Researcher: One residue stands out on this target, a MarR family winged helix-turn-helix transcriptional regulator from Mammaliicoccus: a phenylalanine on a helix, which the binder surrounds with greasy side chains. The binder is a 91-residue minibinder. Here are the two chains.

Target: MENIEKEELLQDFKTKLLRLNTNFKFLCGHVANSNGYSLNYLNLLYFISENEGMTLAGLAESLDMDKGNLSRLLNEQIREGYVEKKMDSEDNRKIHVFITEVGSEKIKELNKICITNLDHLLKILPNEE
Starting binder: PPFSPPGFVFRTDQHLRALSDPSASDEEKLETMQEAIALGRQALAVLEGPLLAEARERNPGLRAFAEQIRRQIAELAAVAERFKEVIEAEQ

In silico complex, binder last:
């Protein structure tokens, strides 16, 4: 009984947490698209800002992102000046990724846009229960 | 800077991944549940806080969204508390 109940509670928690997260994923998708970004672009930028110095391989694994798509988005963020690569001083095959000051400022701007536009964004959500 | 909807989504995805790790102990799963709830409460504090006060007055939908988030967090807390009771009874 305890084993079955414990597993049922874990799955119940995961289901409820996924539902909570989906509300915000839907909202963030609309904010991203309205500002010309994909959700994957935002996820990469935010992940780098919270995990500076991660290797390129670590980013791909952590984000469960296709390596080609990751490379494309990363190069775009570098071109925008938000992110920079640094080669590992001891292993030239390792590349570490960092947020720039401009990138940090962009994240603050996006956070403000998301929060201050919540009321508008909720008008365009498709369904209510 | 505590609340960011993209940051919330990313961190919550990590919590979901951690809860799905078969090598995690019951105590580690409970800690993850508590962390996810705390993050949700931070989000709720912004939704109900002064930054959005005028927006909530203008838009009943925003108020209803905040109430939905509050209810969902309460449900998560109840499940985590029951999980805690079950693992403590196994001692």
């Amino acid at each position: 009984m305890e084993n079955i109940e414990k597993e049922e509670l874990l799955q119940d928690f995961k289901t409820k947490l996924l539902r909570l997260n989906t509300n915000f994923k839907f909202l963030c998708g609309h904010v991203a698209n309205s500002n010309g970004y994909s959700l994957n672009y935002l996820n990469l930028l935010y992940f780098i800002s919270e995990n500076e110095g991660m290797t390129l391989a670590g980013l791909a694994e952590s984000l469960d992102m296709d390596k080609g798509n990751l490379s494309r988005l990363l190069n775009e963020q570098i071109r925008e000046g938000y992110v920079e690569k640094k080669m590992d001083s001891e292993d030239n095959r390792k590349i570490h990724v960092f947020i720039t000051e401009v990138g940090s400022e962009k994240i603050k701007e996006l956070n403000k846009i998301c929060i201050t536009n919540l009321d508008h964004l909720l008008k365009i959500l498709p369904n209510e229960e | 800077p505590p609340f960011s909807p993209p940051g919330f989504v990313f961190r919550t995805d990590q919590h979901l991944r951690a809860l799905s790790d078969p090598s995690a102990s019951d105590e580690e799963k409970l800690e993850t549940m508590q962390e996810a709830i705390a993050l949700g409460r931070q989000a709720l504090a912004v939704l109900e806080g002064p930054l959005l006060a005028e927006a909530r007055e203008r838009n009943p939908g925003l108020r209803a969204f905040a109430e939905q988030i509050r209810r969902q967090i309460a449900e998560l807390a109840a499940v985590a508390e029951r999980f805690k009771e079950v693992i403590e009874a196994e001692q």

Which residue is it, and what meets it?

Modeller: It is target Phe24. In the starting template, binder Phe3, Phe8, Val9, Phe65 and Ile69 all pack against it. Charged pairs sit further out, such as binder Arg11 with target Glu50. All of this, structures and binding outcomes alike, is computational prediction; no laboratory measurement was used.

Researcher: Start with Ser20 on the binder's first helix, which hydrogen-bonds to target Lys14. If you tried Ser20→Glu in the binder, what outcome for binding would you anticipate?

Modeller: Essentially no change is predicted, so the template stays. Ser20's hydrogen bond to target Lys14 gives way to packing of Glu20 against the same lysine. An acid beside a lysine is reasonable chemistry, but no salt bridge forms in the model, which may be why nothing is gained.

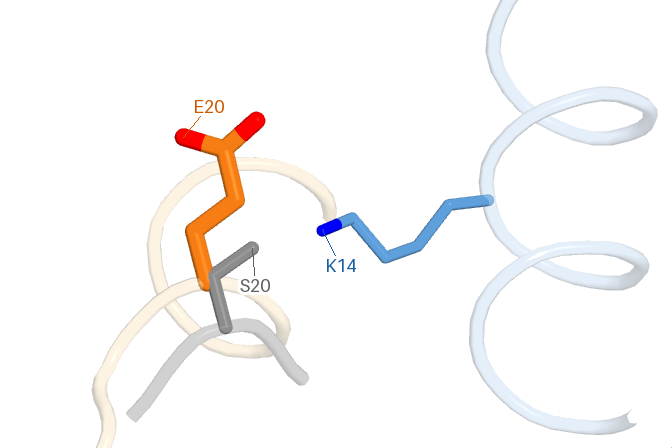
Ser20→Glu in the binder, beside target Lys14; the old side chain is gray, the new one orange and the target's residue blue. Here and below, any dashes link polar atoms that lie close in one sampled model; the text follows the consensus of the predictions, so the two can differ.

Researcher: Next, Arg11 on the same helix, the partner of target Glu50. Briefly: Arg11→Lys and binding?

Modeller: No effect, by prediction, and the template is unchanged. Arg11 forms a salt bridge with target Glu50, and Lys11 forms one too. The likely reason is simple: the positive charge is kept.

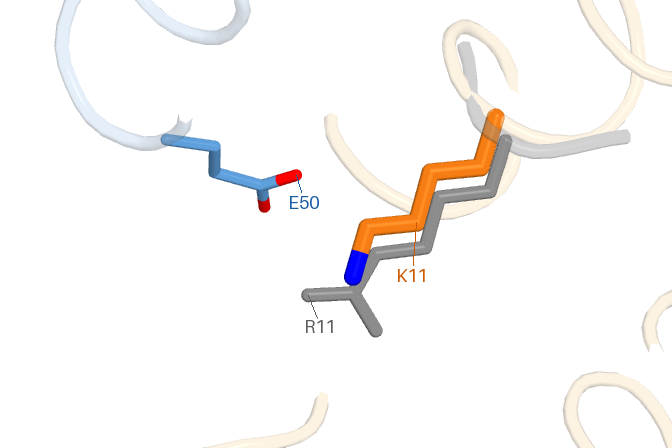
Arg11→Lys in the binder, facing target Glu50.

Researcher: Now a double mutant: Ser4 in the N-terminal loop, and Phe65 on the last helix, near target Phe24. True or false: Ser4→Leu/Phe65→Tyr strengthens binding to the target.

Modeller: False; predicted binding is essentially unchanged, and the template stays. Ser4 loses its hydrogen bond to target Asn111, while Leu4 packs on target Phe24. Tyr65 keeps target Phe24 and Leu122, gives up Asn23 and reaches Leu125. Elsewhere, binder Arg58 loses its salt bridge with target Asp119. Gains and losses may roughly cancel, though the pair can't be separated.

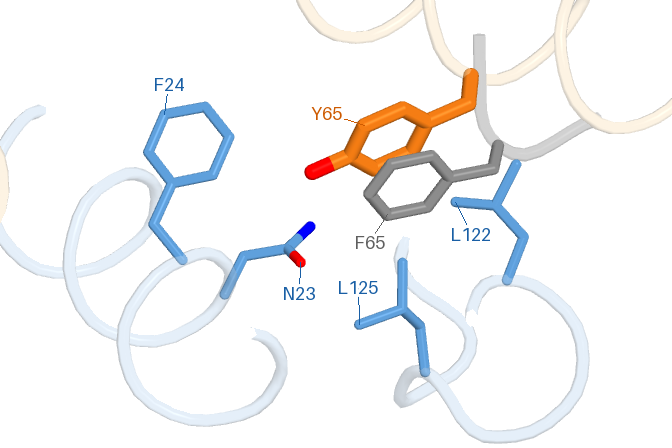
Phe65→Tyr in the binder, near target Asn23, Phe24, Leu122 and Leu125.

Researcher: Pro5 opens the first helix and touches target Cys114. Suppose someone swapped in Pro5→Phe. Would that be an upgrade for binding?

Modeller: No, more of a wash in the predictions, so the template stays. Phe5 still packs on target Cys114 and adds Phe24 and Ile115. But binder Phe3 loses its own contact with target Phe24, so one aromatic ring may simply be taking over from another.

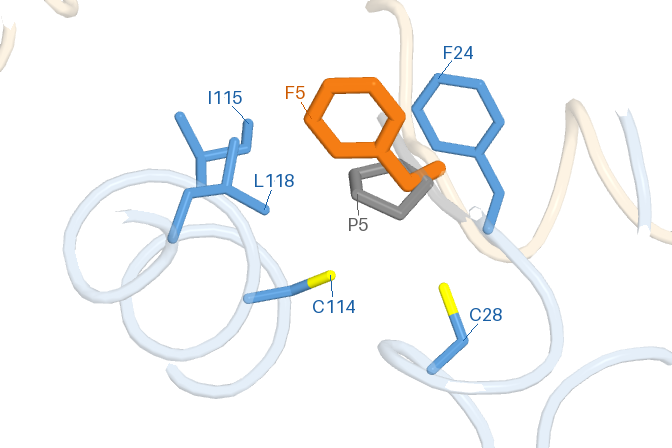
Pro5→Phe in the binder, near target Phe24, Cys28, Cys114, Ile115 and Leu118.

Researcher: Phe10, on the first helix, packs on target Phe47. If you tried Phe10→Leu in the binder, what outcome for binding would you anticipate?

Modeller: An improvement is predicted, and this mutant becomes the template. Leu10 keeps target Phe47 and also packs on Tyr46. A smaller, flexible aliphatic side chain probably fits between those two rings better than a third ring does. Since this is a single mutation, the gain belongs to it.

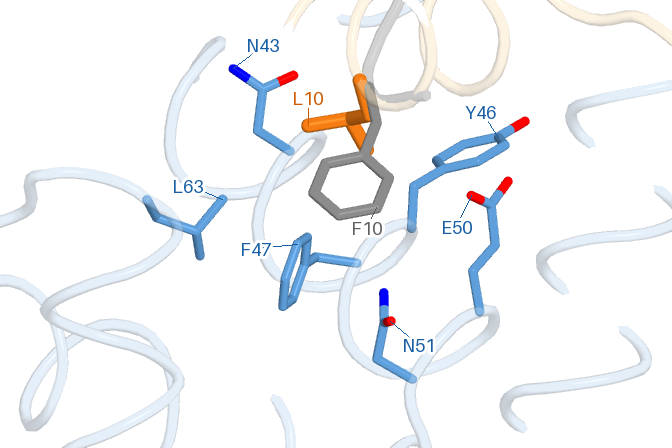
Phe10→Leu in the binder, near target Asn43, Tyr46, Phe47, Glu50, Asn51 and Leu63.

Researcher: With Leu10 in place, take Phe8, which packs on target Leu20 and Phe24, together with Arg82 on the last helix, which pairs with target Glu5. Briefly: Phe8→Leu/Arg82→Val and binding?

Modeller: The pair impairs it, according to the predictions, so the Leu10 template stays. Leu8 keeps target Phe24 but loses Leu20. Val82 still packs on target Leu9, yet cannot form the salt bridge with Glu5. The lost charge pair and the smaller side chain are both plausible causes, and this mutant doesn't say which matters more.

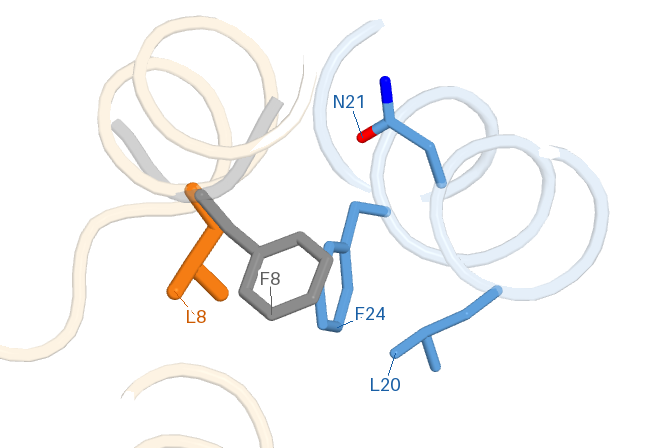
Phe8→Leu in the binder, near target Leu20, Asn21 and Phe24.

Researcher: Thr12 sits one helical turn beyond Phe8, against target Leu17 and Asn21. True or false: Thr12→Phe strengthens binding to the target.

Modeller: False; binding is predicted to get weaker, and the template stays. Phe12 actually touches more of the target, adding Leu20 and Phe24 to Leu17 and Asn21. The contacts therefore don't explain the decline. Perhaps a large ring is too bulky here, as binder Phe8 loses target Leu20 and Val9 loses Asn21.

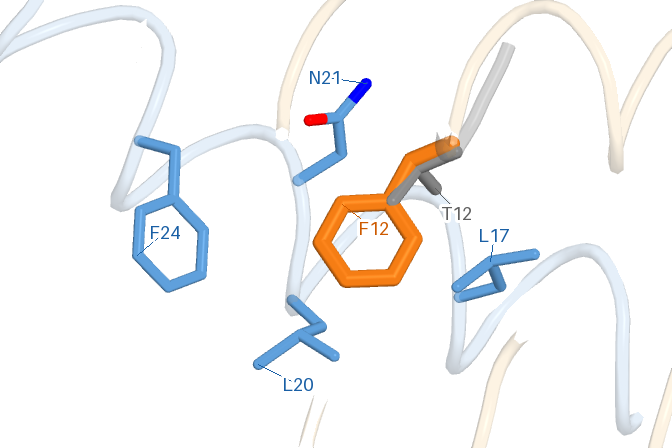
Thr12→Phe in the binder, near target Leu17, Leu20, Asn21 and Phe24.

Researcher: Suppose someone swapped in Leu10→Phe/Val46→Tyr, which puts the original ring back at position 10 and enlarges a second-helix residue that touches target Ile115. Would that be an upgrade for binding?

Modeller: No, a downgrade in the predictions, and Leu10 stays in the template. Phe10 keeps target Phe47 and gains Leu63, but loses Tyr46. Tyr46 of the binder still packs on target Ile115. The result agrees with the earlier gain from Leu10, though the second mutation may share the blame.

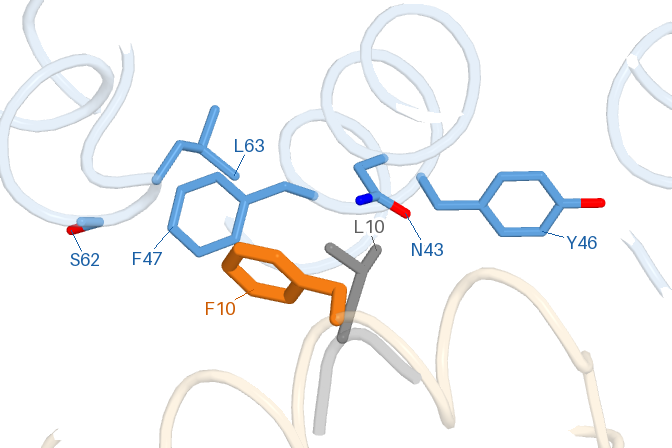
Leu10→Phe in the binder, near target Asn43, Tyr46, Phe47, Ser62 and Leu63.

Researcher: Pro6 packs on target Cys28, Leu42 and Tyr46, and nearby Val9 packs on Asn21, Phe24, Lys25 and Cys28. If you tried Pro6→Phe/Val9→Met in the binder, what outcome for binding would you anticipate?

Modeller: Essentially no change is predicted; the template stays. Phe6 keeps all three of Pro6's contacts and adds target Val31 and Leu39. Met9, however, gives up target Phe24, and binder Phe3 loses Ile115. Better filling at one position may be offset by losses around it.

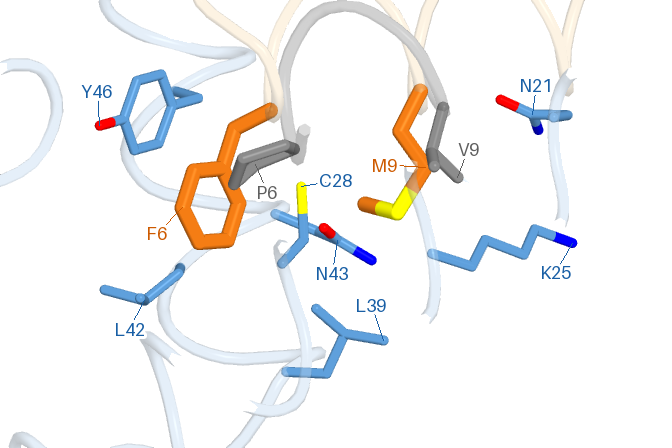
Pro6→Phe/Val9→Met in the binder, near target Asn21, Lys25, Cys28, Leu39, Leu42, Asn43 and Tyr46.

Researcher: On the last helix, Gln72 packs on target Leu20 and hydrogen-bonds to Asn23. Briefly: Gln72→Glu and binding?

Modeller: No effect is expected, and the template stays. Glu72 keeps the hydrogen bond to target Asn23 and gains a salt bridge with Arg19, but loses its packing on Leu20. The new charge pair probably just pays for the lost greasy contact.

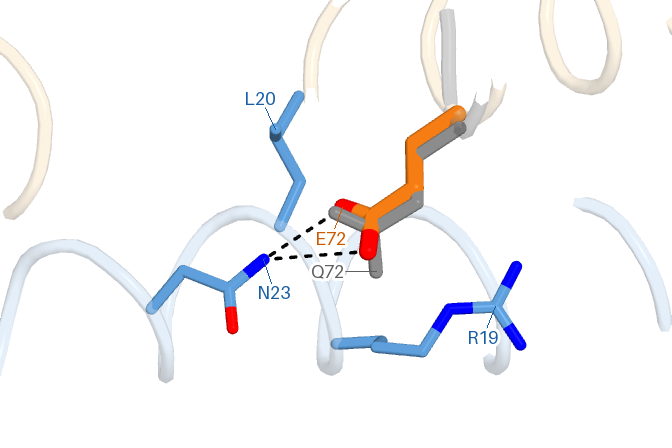
Gln72→Glu in the binder, near target Arg19, Leu20 and Asn23.

Researcher: Back to Phe65, now alongside Asp26 on the second helix, which pairs with target Lys6. True or false: Asp26→Glu/Phe65→Leu strengthens binding to the target.

Modeller: False; predicted binding gets weaker, and the template stays. Glu26 keeps both the packing and the salt bridge with target Lys6. Leu65 holds only target Leu122, losing Asn23 and Phe24. The smaller side chain at 65 is the likelier culprit, but the two mutations came together.

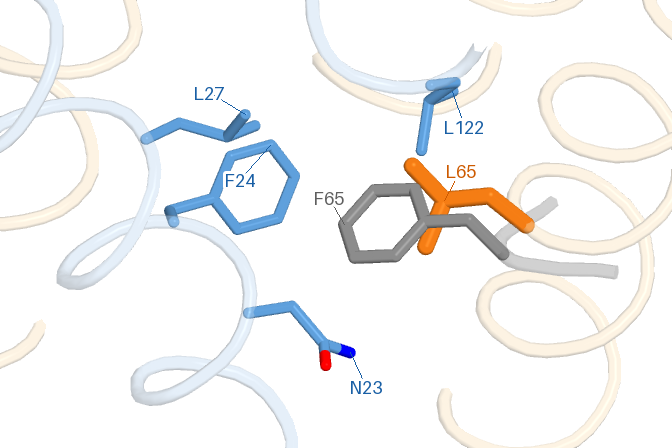
Phe65→Leu in the binder, near target Asn23, Phe24, Leu27 and Leu122.

Researcher: Phe3, in the N-terminal loop, packs on target Phe24 and Ile115. Suppose someone swapped in Phe3→Leu. Would that be an upgrade for binding?

Modeller: No, a downgrade by prediction, so Phe3 stays in the template. Leu3 loses target Phe24 and only grazes Ile115. Binder Pro2 and Pro5 pick up those two residues, apparently without making good the loss. The ring's greater reach is the probable difference.

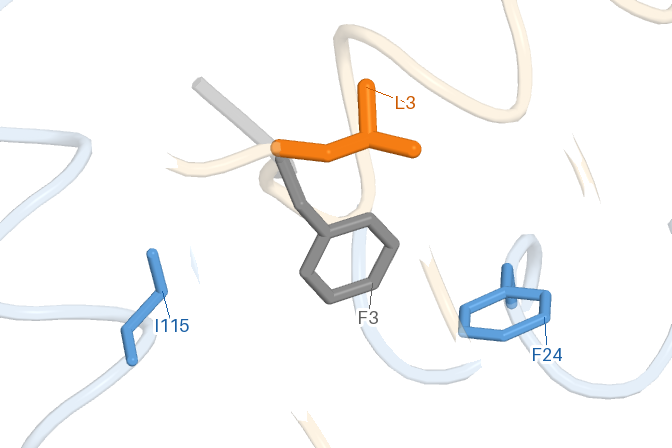
Phe3→Leu in the binder, near target Phe24 and Ile115.

Researcher: Two neighbours of Pro6 next: Ser4, bonded to target Asn111, and Gly7, which makes only slight contact with Tyr46 and Glu50. If you tried Ser4→Phe/Gly7→Trp in the binder, what outcome for binding would you anticipate?

Modeller: A decline is predicted, and the template stays. Phe4 packs on target Tyr46 and Asn111 but loses the hydrogen bond to Asn111. Trp7 packs on Tyr46 as well, while binder Pro6 loses that tyrosine and Phe3 loses Ile115. Two large rings may be crowding their neighbours; which one does more harm is unknown.

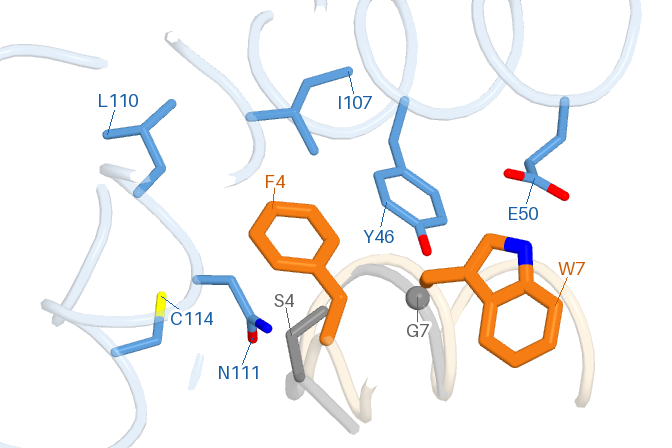
Ser4→Phe/Gly7→Trp in the binder, near target Tyr46, Glu50, Ile107, Leu110, Asn111 and Cys114.

Researcher: Pro6 again, this time with Gln14, further along the helix and just within reach of target Phe47. Briefly: Pro6→Phe/Gln14→Leu and binding?

Modeller: The pair improves it, the predictions say, and this mutant becomes the template. Phe6 keeps target Cys28 and Leu42, trades Tyr46 for Val31, Leu39, Leu110 and Asn111, and so sits among more greasy side chains. Leu14 now packs on target Phe47. Binder Phe3 loses Phe24 and Ile115, but Pro5 picks up Ile115. Added hydrophobic contact is the likely reason, with the credit shared.

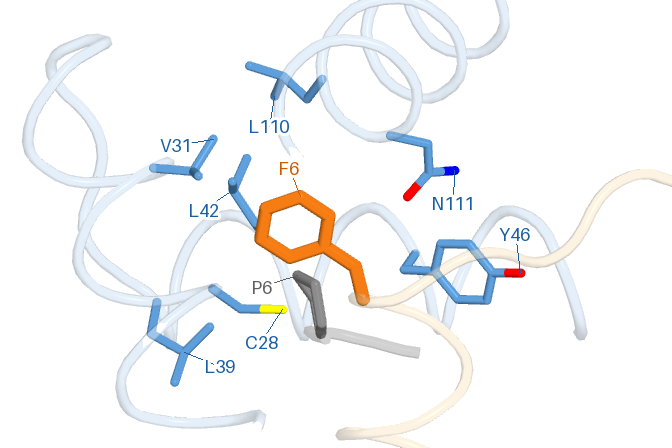
Pro6→Phe in the binder, near target Cys28, Val31, Leu39, Leu42, Tyr46, Leu110 and Asn111.

Researcher: With Phe6, Leu10 and Leu14 all in the template, return to Gly7 and Phe8. True or false: Gly7→Ala/Phe8→Met strengthens binding to the target.

Modeller: False; binding is essentially unchanged in the predictions, and the template stays. Ala7 packs on target Tyr46, which Gly7 only grazes, while binder Ser4 loses that tyrosine. Met8 keeps target Phe24 but loses Leu20. A small gain may be covering a small loss.

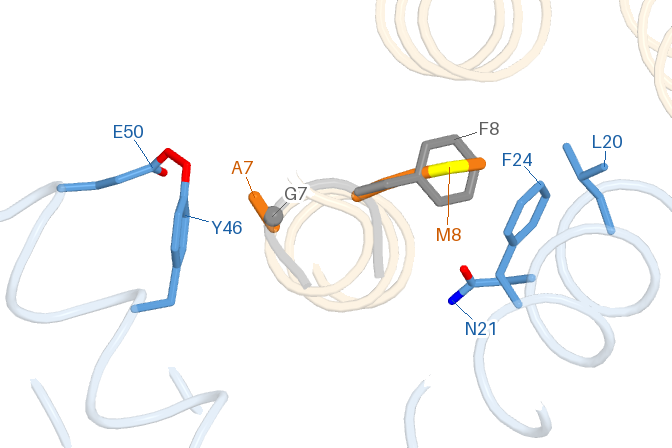
Gly7→Ala/Phe8→Met in the binder, near target Leu20, Asn21, Phe24, Tyr46 and Glu50.

Researcher: Suppose someone swapped in Phe65→Asn/Val86→Ala, a polar residue facing target Asn23, Leu27 and Leu122, plus a trimmed one near the end of the last helix, by target Glu5. Would that be an upgrade for binding?

Modeller: No, more of a wash, as predicted, and the template stays. Asn65 loses target Asn23 and Leu27 but keeps Leu122, and its side chain hydrogen-bonds to the backbone of Leu118 and Asp119. Ala86 moves from target Glu5 to Lys6. The new hydrogen bonds may compensate for the lost ring.

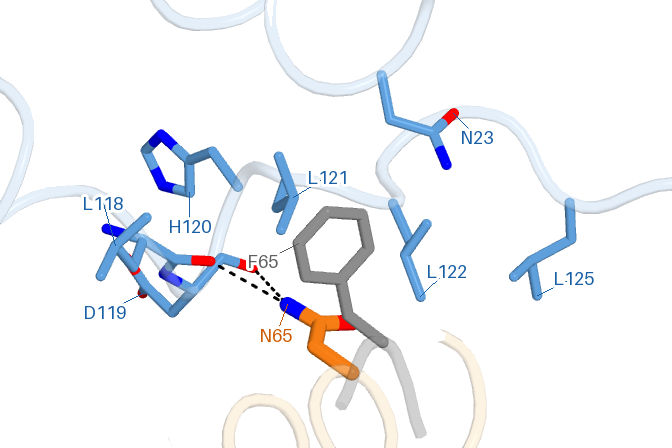
Phe65→Asn in the binder, near target Asn23, Leu118, Asp119, His120, Leu121, Leu122 and Leu125.

Researcher: So which design ends up best, and how does it compare with the start?

Modeller: The mutant carrying Pro6→Phe, Phe10→Leu and Gln14→Leu. It is predicted to be far better than the starting design, with a confidently modelled interface.

Final binder: PPFSPFGFVLRTDLHLRALSDPSASDEEKLETMQEAIALGRQALAVLEGPLLAEARERNPGLRAFAEQIRRQIAELAAVAERFKEVIEAEQ

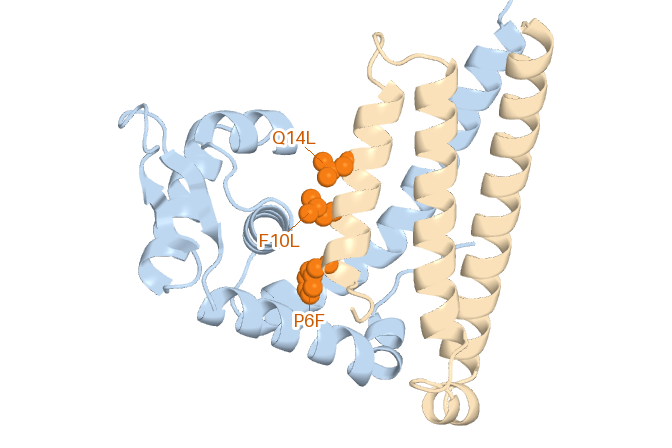
The whole final complex, target pale blue and binder pale orange, with the changed side chains at 6, 10 and 14 as orange spheres.

Researcher: What does this target want from a binder, then?

Modeller: Above all, the predictions favor a first helix with greasy side chains of the right size. Position 10 wants leucine rather than phenylalanine, against target Tyr46 and Phe47; that is the clearest lesson, because the mutation was tested alone. Position 6 can hold a phenylalanine among target Cys28, Val31, Leu39 and Leu42, but it helped only alongside Leu14, not alongside Met9.

Researcher: And where should I hold back?

Modeller: Keep Thr12 modest in size, since phenylalanine there is predicted to weaken binding despite extra contacts. Be wary of large rings at 4 and 7 together; leucine at 4 and alanine at 7 looked tolerable, each in a double mutant. Phe3 was better than leucine before Phe6 arrived, but its main contacts are gone in the final model, so its present value is uncertain.

Researcher: What about the last helix and the charges?

Modeller: At 65, tyrosine and asparagine held level while leucine did not, so the position seems to want either a ring or a hydrogen-bonding side chain, with the caveat that every test there was paired. At 8, methionine was tolerated and leucine was not, but leucine came with the loss of Arg82. Matching charge looks prudent: a positive residue at 11 for target Glu50, an acid at 26 for Lys6, and Arg82 for Glu5, though that last one was never tested alone.